# A Minibinder Against a Gammaproteobacterial Glyoxalase-like Domain Protein

## The starting design and how it sat

The target was a glyoxalase-like domain-containing protein from a Gammaproteobacteria bacterium. The structures and outcomes described here are all computed, not measured: they come from a model's scoring of the interface.

Target sequence: MRALLGGILMLIRQVAVVAGDLVQADAALKALLGATHAYTDPGVGEFGLHNTVIATGHSFVEVVSPRLAQDPIPTAAGRMLERRGGDCGYMVLFQVDDLAPVRARVEAAGIRIIWETERPEVSAFHVHPKDVGGAIVSFDEMRPADDWVWAGPDWRAQRAAKTGDLRSCLIEVDDPSATAAVWAALLGTQVAYRGGLAVIIMDDGAEVRFSSATDHPPRGLIGFSLASRLPQQSISTVAEFCGVEVSIAAD

The binder was a 68-residue minibinder with one short strand and three helices.

Starting binder sequence: VSQSINFEALADDGDDDGDDEYNREFKRAVRDAQSLYQRAKSSGSLSEEELDRFLSDIYQYLIILYFR

This is the structural model for those sequences.
């Protein structure tokens, strides 16, 4: 973390996927990351939702699942859940050191804030996926900056054994350059081009990568990569998890 | 309550791409969830913490519906 008077801190801190079967998805993710613990948000009661959040390095992977047995909201919602196929990518959560300029850029661009919170330990909001494209995007200011309230109080002791920080995520959209430009503008940064892809480079070197869809509708978040913590891993691991490609490479 | 949902923004997905039944059902789900929250809030039976949790659960559910 920068000392007293900082420059801009901009990180991919968490990605999230949706799964129909949380127990199976959590077990698969734990095995892939070498994790034995996941944080669960305690308020899983009346709506029948549940999640797990696994810490990996100083980054996080979340699985969110609607419960299969009950639709707490009317039958129209139940029919919608039955119609949609499979597991998929869902969210990208950025940490920034100062949320105020991000909010100003979001508002100036006419981008809709769909959810927000303000607490002593966190200020955060989500923007509408149709306004930015690709995913639900969150911008979070965390206090202190090295914490992550969404993962509960114990995440530092419960981090995955095989993997470290998020190194990239891949967003499939119709127009990669246009979508990247929107995300970059909100973050207060520029689009770069690497390997023929539009990318946004975080302060720790992690990348948001944008690729062009070949089928419609575009899938949004379709991949992410994690640093390896295994000291002698010379070969990248690639796995499919909840409809997204997960890669783990020696760093 | 430490958070808020912009139900109007969630229901307004811009130009309708015709008579998409999925979008109409989602807009109805948003309205029903908003009504459910307002009834829970007006009942006086939930603490601030319970209302905050309820709102969080509503939000996650609607967003899962939107994305699925």
């Amino acid at each position: 973390m920068r000392a007293l008077l900082g420059g801009i801190l901009m990180l991919i801190r968490q990605v999230a996927v949706v799964a129909g079967d949380l127990v199976q998805a959590d077990a698969a993710l734990k095995a892939l990351l070498g994790a034995t613990h996941a944080y669960t948000d305690p308020g899983v009661g009346e709506f029948g939702l549940h999640n797990t959040v696994i810490a990996t390095g100083h980054s996080f992977v979340e699985v969110v699942s609607p419960r299969l047995a009950q639709d707490p909201i009317p039958t129209a919602a139940g029919r919608m859940l039955e119609r949609r196929g499979g597991d998929c990518g869902y969210m990208v959560l950025f940490q920034v050191d100062d949320l105020a300029p991000v909010r100003a850029r979001v508002e100036a661009a006419g981008i809709r804030i769909i959810w927000e919170t303000e607490r002593p330990e966190v200020s955060a909001f989500h923007v509408h996926p149709k306004d930015v494209g690709g995913a639900i995007v969150s911008f979070d200011e965390m206090r202190p900056a090295d914490d992550w309230v969404w993962a509960g109080p114990d995440w530092r002791a419960q981090r995955a054994a095989k993997t470290g920080d998020l190194r990239s995520c891949l967003i499939e959209v119709d127009d990669p350059s246009a979508t990247a430009a929107v995300w970059a503008a909100l973050l207060g940064t520029q689009v770069a081009y690497r390997g023929g892809l539009a990318v946004i480079i975080m302060d720790d070197g992690a990348e948001v990568r944008f690729s062009s869809a070949t089928d419609h509708p575009p899938r949004g978040l379709i991949g992410f990569s994690l640093a390896s913590r295994l000291p002698q891993q010379s070969i990248s691991t690639v796995a499919e998890f909840c409809g997204v490609e997960v890669s783990i490479a020696a760093d | 309550v430490s958070q808020s949902i912009n139900f109007e923004a969630l229901a307004d997905d811009g130009d309708d791409d015709g008579d998409d039944e999925y979008n109409r059902e989602f807009k109805r789900a948003v309205r029903d969830a908003q009504s459910l929250y307002q009834r829970a809030k007006s009942s006086g039976s939930l603490s601030e913490e319970e209302l905050d949790r309820f709102l969080s659960d509503i939000y996650q559910y609607l967003i899962i519906l939107y994305f699925r």

The binder's strand lay along the target strand from Ile114 to Glu118. Backbone hydrogen bonds from Ser2, Ser4 and Asn6 joined the two, while Gln3 reached Trp115. In the third helix, Tyr59, Tyr61, Leu65 and Phe67 covered a largely nonpolar surface that included the target's Tyr90, Ile114, Ala77 and Leu81. Charged and polar contacts lay around it, among them a salt bridge from the binder's Glu25 to the target's Arg83.

## Methionine in place of Asn6

Asn6 sat in the binder's strand. Its backbone paired with the target's Ile114, its side chain hydrogen-bonded to the backbone of Ile113, and it also rested against Ile114.

The methionine mutant showed much reduced predicted binding to the target, so the starting design remained the baseline. The model gave no reliable placement for the new side chain. Methionine is nonpolar and poorly suited to replacing asparagine's polar contact, which may be part of the cause.

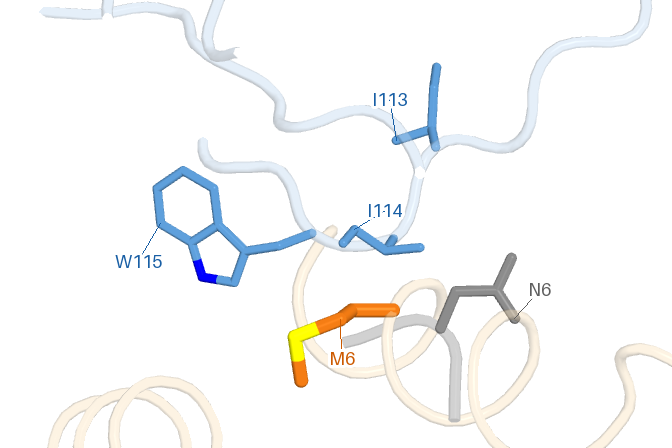
Methionine (orange) in place of the binder's Asn6 (gray), laid onto the earlier design's pose, with target residues Ile113, Ile114 and Trp115 in blue. These views use one predicted model apiece and draw its polar contacts as dashes; a bond that most other predictions lack is treated as absent in the text.

## Tryptophan in place of Gln3, arginine in place of Asn6, proline in place of Glu21

Gln3 hydrogen-bonded to the target's Trp115 and lay against Trp115 and Thr117. Asn6 made the contacts already described, and Glu21, in the second helix, had no steady contact with the target.

For predicted binding to the target, the three changes together were detrimental, and none was kept. Trp3 still covered Trp115 and Thr117 but lost the hydrogen bond. Arg6 kept the backbone pairing and gained a salt bridge to Glu116, yet it also came near Arg103. That like-charge approach may have offset the gain, though the trial cannot say which change did the harm.

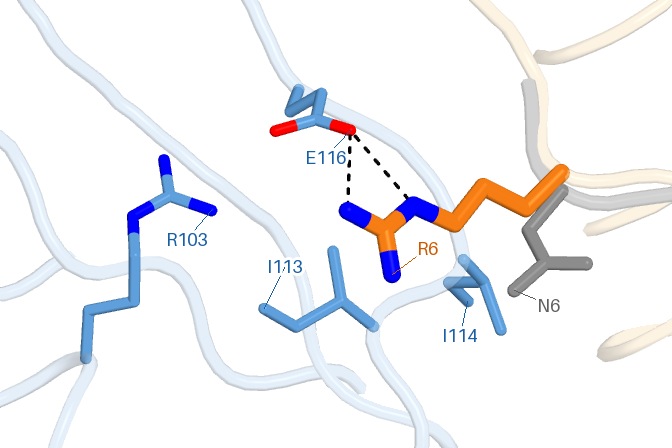
Arginine in place of the binder's Asn6, with target residues Arg103, Ile113, Ile114 and Glu116.

## Serine in place of Tyr59, phenylalanine in place of Tyr61, aspartate in place of Leu65

All three positions were in the third helix. Tyr59 packed against the target's Ile114, Trp115 and His126 and hydrogen-bonded to His126. Tyr61 hydrogen-bonded to Asp71 and touched Ile73, Ala77 and Leu81. Leu65 lay on Ala77, Met80 and Leu81.

With these three changes made, binding to the target is likely to be far poorer, and the baseline was left alone. No new contacts could be read with confidence. Aspartate would put a charge among nonpolar neighbors, a plausible source of trouble, but the changes were not separated.

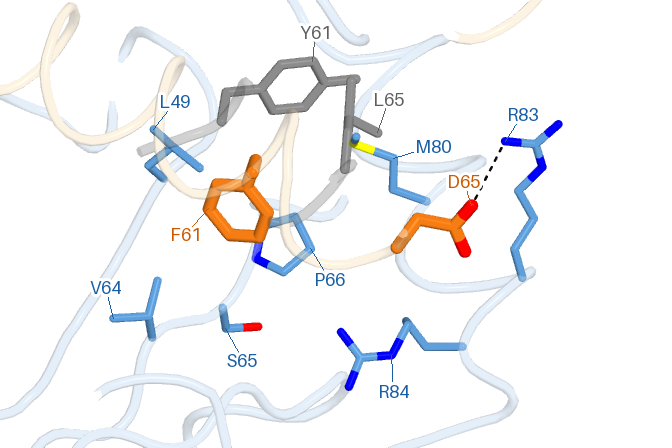
Phenylalanine in place of Tyr61 and aspartate in place of Leu65 in the binder, with target residues Leu49, Val64, Ser65, Pro66, Met80, Arg83 and Arg84.

## Glycine in place of Leu10, leucine in place of Phe67, tyrosine in place of Arg68

Leu10, in the first helix, packed on the target's Ile114. Phe67 covered Tyr90, Pro129, Ala135 and Ile136. Arg68, at the end of the chain, lay against Val18 and Arg84. The backbones of both Phe67 and Arg68 hydrogen-bonded to Arg84.

The model suggests that this trio leaves affinity for the target much lower than before, so the baseline did not move. The mutant's contacts were too uncertain to interpret. Glycine has no side chain to cover Ile114, and leucine lacks phenylalanine's aromatic ring; either loss could have contributed.

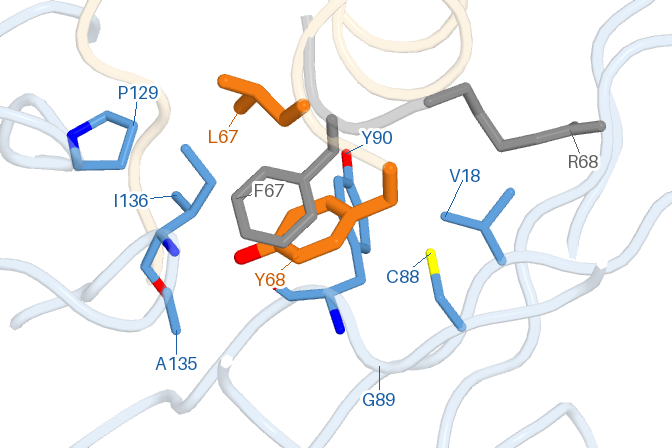
Leucine in place of Phe67 and tyrosine in place of Arg68 in the binder, laid onto the earlier design's pose, with target residues Val18, Cys88, Gly89, Tyr90, Pro129, Ala135 and Ile136.

## Tyrosine in place of Phe26

Phe26 sat in the second helix and packed on the target's Met80.

Tyrosine in place of Phe26 in the binder — predicted to strengthen binding to the target. This mutant became the new baseline. The modelled contacts do not explain the gain: Tyr26 had only a marginal touch on Met80. Elsewhere, Leu36 picked up contact with the target's Pro72, while Arg68 no longer lay against Arg84.

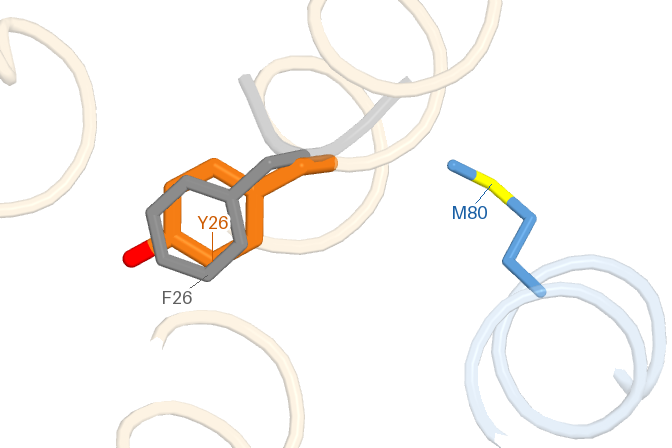
Tyrosine in place of the binder's Phe26, with the target's Met80.

## Glutamine in place of Asn6, serine in place of Asp15, alanine in place of Leu62

Asn6 still held its place in the strand, with its backbone paired to Ile114 and its side chain bonded to the backbone of Ile113. Asp15 had a faint contact with the target's Lys130, and Leu62 a similarly faint one with Ile73.

The binder bearing these changes was predicted to underperform the baseline by a wide margin, and the Tyr26 design was retained. None of the three new side chains was placed confidently. Glutamine is also polar but longer than asparagine, so size may matter at position 6; the combination leaves that unproven.

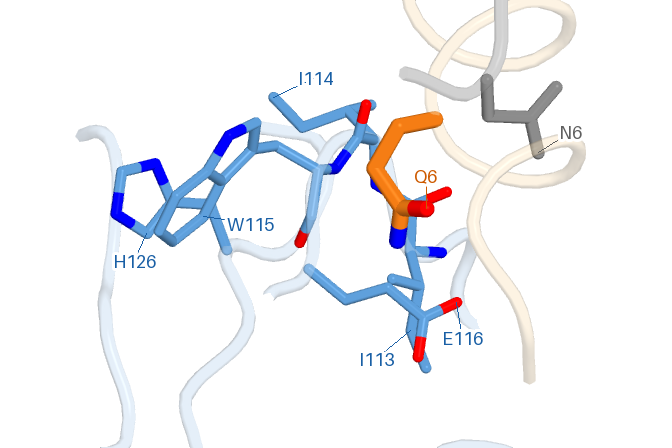
Glutamine in place of the binder's Asn6, laid onto the earlier design's pose, with target residues Ile113, Ile114, Trp115, Glu116 and His126.

## Valine in place of Ser2, lysine in place of Ser4, phenylalanine in place of Arg68

Ser2 and Ser4 held the target strand through their backbones, Ser2 at Thr117 and Glu118 and Ser4 at Glu116; Ser2 also lay against Arg119. Arg68 now packed on Leu81 and Gly85, with its backbone bonded to Arg84.

This mutant showed essentially unchanged predicted binding to the target, and the baseline stayed as it was. Val2 and Lys4 kept every contact of the serines, probably because those hydrogen bonds belong to the backbone. Phe68 lost its own backbone bond but covered Val18, Met80, Arg84 and Cys88.

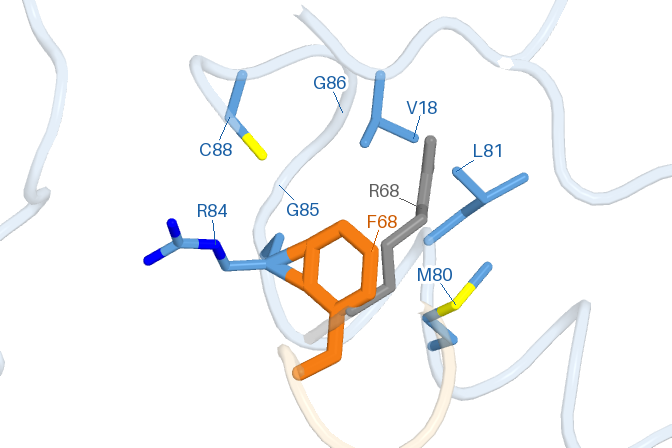
Phenylalanine in place of the binder's Arg68, with target residues Val18, Met80, Leu81, Arg84, Gly85, Gly86 and Cys88.

## Valine in place of Gln3, arginine in place of Asp13, methionine in place of Ile63

Gln3 bonded to and packed on Trp115, and also touched Thr117. Asp13, in a loop, had weak contact with the target's Arg112, His128 and Lys130. Ile63 packed on Tyr90 and Ile136.

For predicted binding to the target, the trio was beneficial, and all three changes were carried forward. Val3 kept its packing on Trp115, and Met63 kept both of its neighbors. Arg13, however, sat near the like-charged Arg84, and Asn6 lost its side-chain bond to Ile113. Nonpolar valine may suit Trp115 well, but the gain cannot be assigned to any single change.

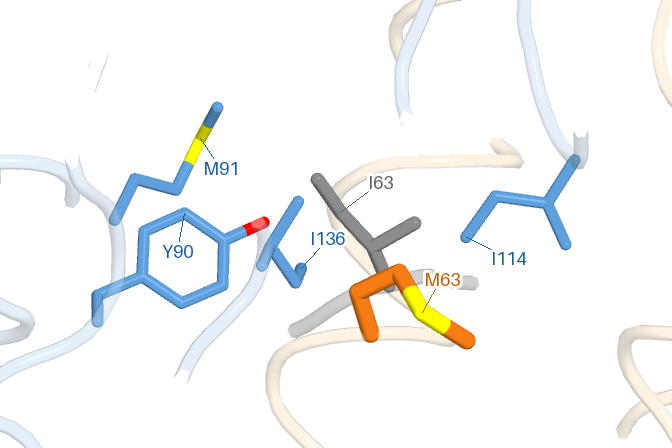
Methionine in place of the binder's Ile63, with target residues Tyr90, Met91, Ile114 and Ile136.

## Serine in place of Arg68

In the new baseline, Arg68 packed on Arg84, its backbone hydrogen-bonded to Arg84, and its side chain hydrogen-bonded to the backbone of Gly86.

With this change made, binding to the target is likely to be comparable, so arginine stayed. Ser68 had only slight contact with Leu81 and Arg84. The much smaller side chain cost little in the prediction, which suggests that arginine's contacts here contributed little.

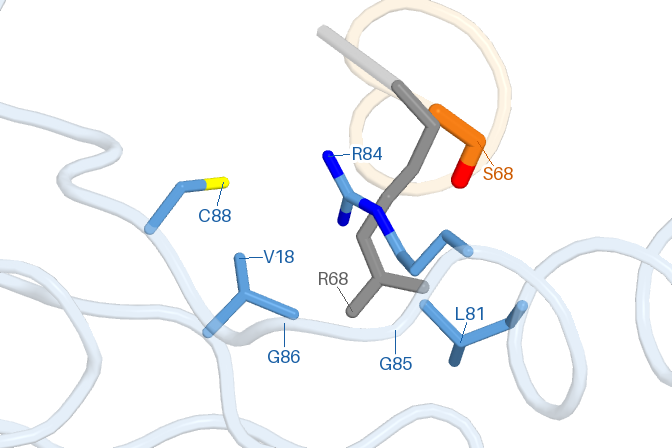
Serine in place of the binder's Arg68, with target residues Val18, Leu81, Arg84, Gly85, Gly86 and Cys88.

## Phenylalanine in place of Tyr61

Tyr61 now lay against the target's Phe47, Leu49, Pro66, Ile73, Ala77 and Leu81, with no hydrogen bond to Asp71.

The model suggests that this change leaves affinity for the target where it was, and the baseline kept its tyrosine. Phe61 still covered Pro66, Ile73, Ala77 and Leu81, though not Phe47 or Leu49. The aromatic ring probably supplies most of what this nonpolar surface needs, with the hydroxyl dispensable.

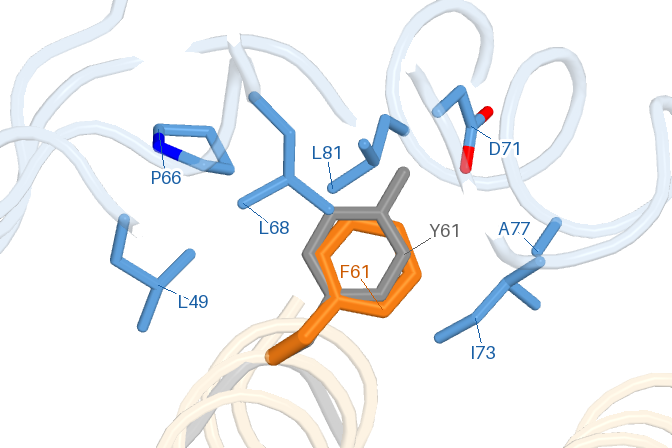
Phenylalanine in place of the binder's Tyr61, with target residues Leu49, Pro66, Leu68, Asp71, Ile73, Ala77 and Leu81.

## Tyrosine in place of Val3, histidine in place of Asp17, valine in place of Tyr59

Val3 packed on Trp115. Asp17, in a loop, formed a salt bridge with the target's Arg84 and touched Pro217. Tyr59 covered Ile114, Trp115 and His126 and hydrogen-bonded to His126.

Tyrosine for Val3, histidine for Asp17 and valine for Tyr59 in the binder — predicted to weaken binding to the target severely. The baseline was unaltered. Tyr3 moved from Trp115 to Thr117, His17 had no steady contact, and Val59 kept only Trp115. Valine has neither an aromatic ring nor a polar group to replace tyrosine's contacts, a likely contributor, though not an isolated one.

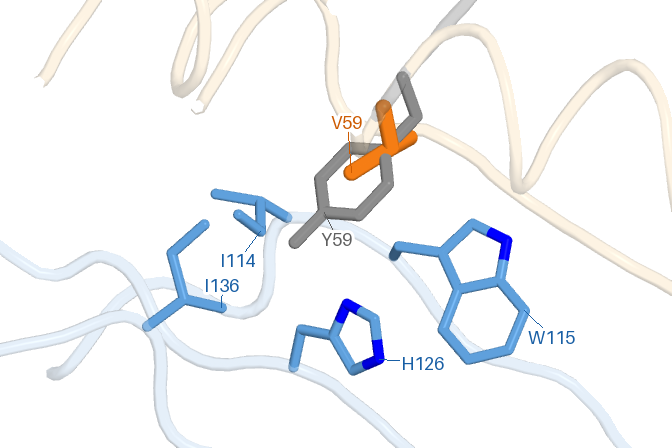
Valine in place of the binder's Tyr59, with target residues Ile114, Trp115, His126 and Ile136.

## Histidine in place of Asp12, lysine in place of Arg53, valine in place of Ile64

Asp12 made salt bridges with the target's Arg112 and Lys130, and its backbone bonded to His128. Arg53, in the third helix, lay against Val44, and Ile64 against Val18 and Tyr90.

The binder bearing this trio was predicted to fall far short of the baseline, which was kept. His12 retained only the backbone bond. Lys53 formed a salt bridge with Asp41, and Val64 touched Val18, Leu49, Pro66 and Leu81 but not Tyr90. Losing the negative charge opposite Arg112 and Lys130 is a reasonable suspect.

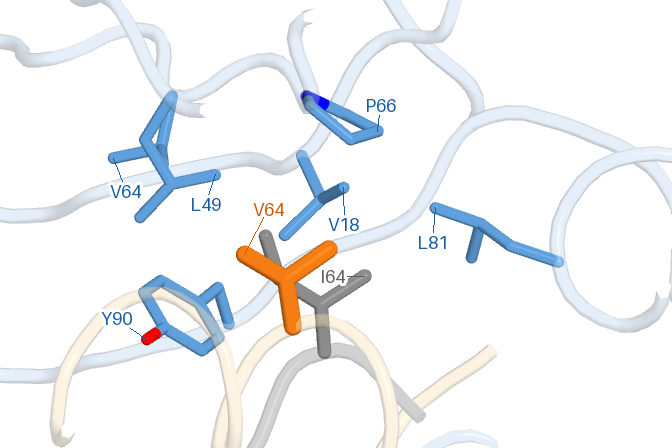
Valine in place of the binder's Ile64, with target residues Val18, Leu49, Val64, Pro66, Leu81 and Tyr90.

## Glutamate in place of Asp32, serine in place of Arg53, phenylalanine in place of Tyr61

Asp32, in the second helix, packed on the target's Pro74. Arg53 lay against Val44, and Tyr61 covered its nonpolar patch from Phe47 to Leu81.

This mutant showed predicted binding about level with the baseline, and nothing was carried forward. Glu32 kept Pro74, Ser53 had no steady contact, and Phe61 held Ile73, Ala77 and Leu81. Phenylalanine's nonpolar ring again appeared sufficient, and losing Arg53's contact brought no evident penalty.

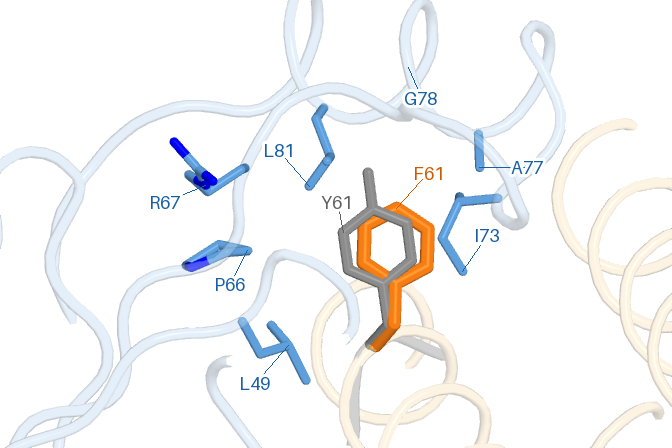
Phenylalanine in place of the binder's Tyr61, with target residues Leu49, Pro66, Arg67, Ile73, Ala77, Gly78 and Leu81.

## Alanine in place of Glu25, valine in place of Ala33, arginine in place of Tyr66

Glu25 packed on Met80 and formed a salt bridge with Arg83. Ala33 made faint contact with Ile73, and Tyr66 lay on His128 and Pro129.

For predicted binding to the target, this combination was detrimental, and the baseline stood. Ala25 touched Ala77 instead, Val33 was no better engaged than alanine, and Arg66 made only loose contact around His128, Pro129 and Lys130. Alanine cannot pair with Arg83, which may account for some of the loss.

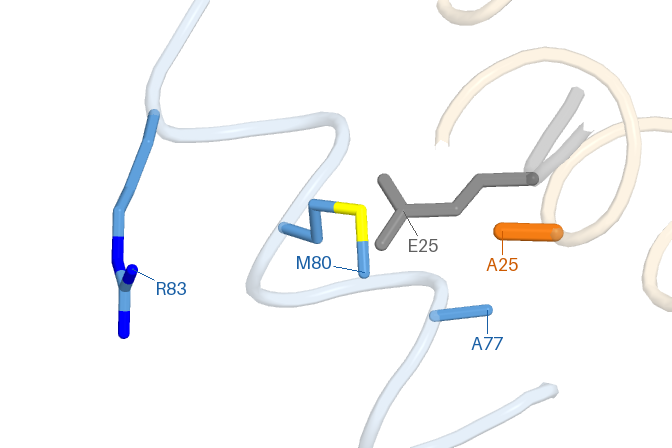
Alanine in place of the binder's Glu25, with target residues Ala77, Met80 and Arg83.

## Asparagine in place of Asp12, lysine in place of Leu36, asparagine in place of Asp57

Asp12 bridged Arg112 and Lys130. Leu36, in the second helix, had no steady contact in this baseline, and Asp57 packed on the target's Phe47.

With these changes made, binding to the target is likely to be poorer, so they were dropped. Lys36 gained a salt bridge with Glu46, and Asn57's side chain bonded to the backbone of Val44. Asn12, however, kept only a backbone bond, now to Arg112. Asparagine is neutral and cannot form the salt bridges, a loss the new contacts may not have repaid.

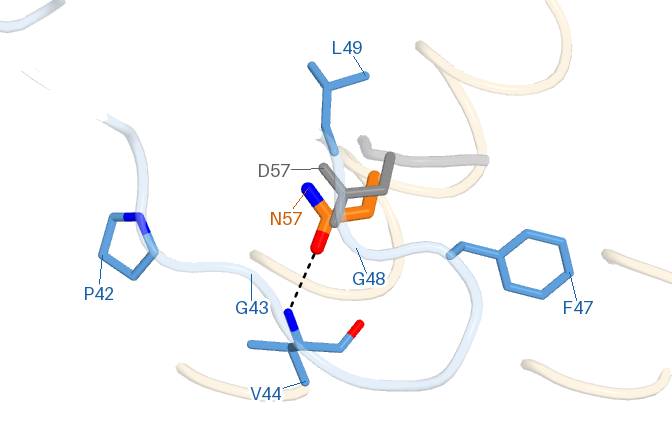
Asparagine in place of the binder's Asp57, with target residues Pro42, Gly43, Val44, Phe47, Gly48 and Leu49.

## Valine in place of Ile5, asparagine in place of Arg53, phenylalanine in place of Tyr61

Ile5, in the strand, packed on Trp115. Arg53 touched Val44, and Tyr61 covered the patch from Phe47 to Leu81.

The model suggests that these changes together leave affinity for the target higher than before, and all three entered the baseline. The contacts do not show why: Val5 had only light contact with Ile114 and Trp115, Asn53 had none that was steady, and Phe61 kept Pro66, Ile73, Ala77 and Leu81. Phenylalanine alone had been neutral, so the benefit may lie with the other changes or with the combination.

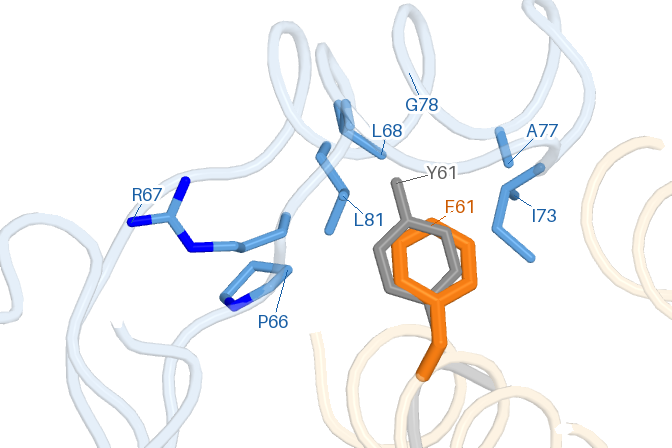
Phenylalanine in place of the binder's Tyr61, with target residues Pro66, Arg67, Leu68, Ile73, Ala77, Gly78 and Leu81.

## Lysine in place of Ser2, lysine in place of Tyr22, glycine in place of Ala33

Ser2's backbone bonded to Thr117 and Glu118. Tyr22, in the second helix, packed on Met80 and Arg84, and Ala33 had no steady contact.

Lysine for Ser2 and Tyr22 and glycine for Ala33 in the binder — predicted to leave binding to the target about as it was. The baseline was not replaced. Lys2 kept both backbone bonds, as expected if its side chain matters little. Lys22 and Gly33 had no steady contact, and the contacts do not explain why losing Tyr22's packing cost so little.

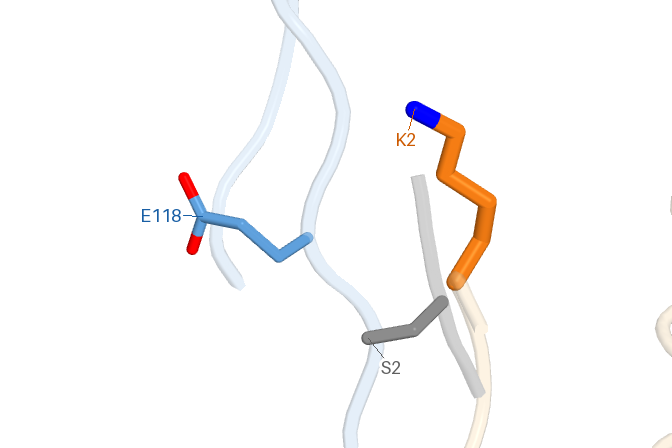
Lysine in place of the binder's Ser2, with the target's Glu118.

## The best design and what this target wants

The best design was the one that had gained Val5, Asn53 and Phe61 on top of Val3, Arg13, Met63 and Tyr26. It was predicted to bind far better than the start.

Final binder sequence: VSVSVNFEALADRGDDDGDDEYNREYKRAVRDAQSLYQRAKSSGSLSEEELDNFLSDIYQFLMILYFR

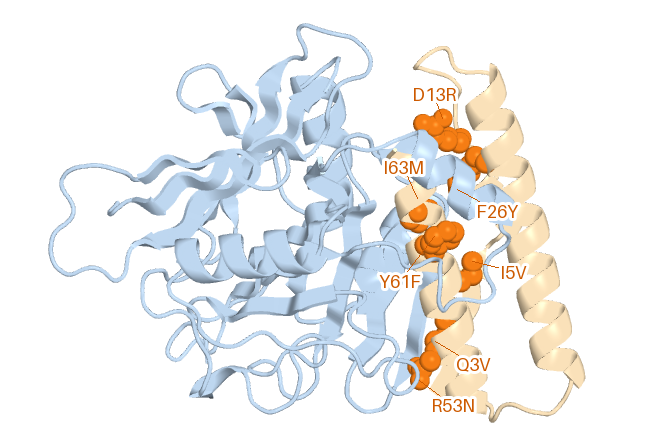
The whole final complex, with the target in pale blue, the binder in pale orange, and the side chains that differ from the start as orange spheres.

The predictions favored a binder strand paired with the target's Ile114 to Glu118. Positions 2 and 4 worked through their backbones and tolerated different side chains. Position 3 appeared to suit a small nonpolar residue facing Trp115; the bulkier tryptophan and tyrosine appeared only in losing combinations. Asn6 is best kept: methionine alone was very costly, and arginine and glutamine also fell in losing groups. Its side-chain bond cannot be the whole reason, since a better design lacked it.

In the third helix, the target's nonpolar surface called for an aromatic ring at position 61, where phenylalanine served as well as tyrosine. Tyr59, Leu65 and Phe67 are prudent to keep, as is Leu10 in the first helix, although their replacements were tested only in groups. Position 63 accepted methionine, and tyrosine at position 26 was favored on its own.

Near Arg112 and Lys130, a negative charge at position 12 looks valuable, since both neutral replacements accompanied losses. Glu25 opposite Arg83 and Tyr66 over Pro129 deserve the same caution, but they were changed together. Positions 53 and 68 offered more freedom. What to avoid, on this evidence, is disturbing Asn6, placing charge in the nonpolar patch, or removing the acidic residue at position 12.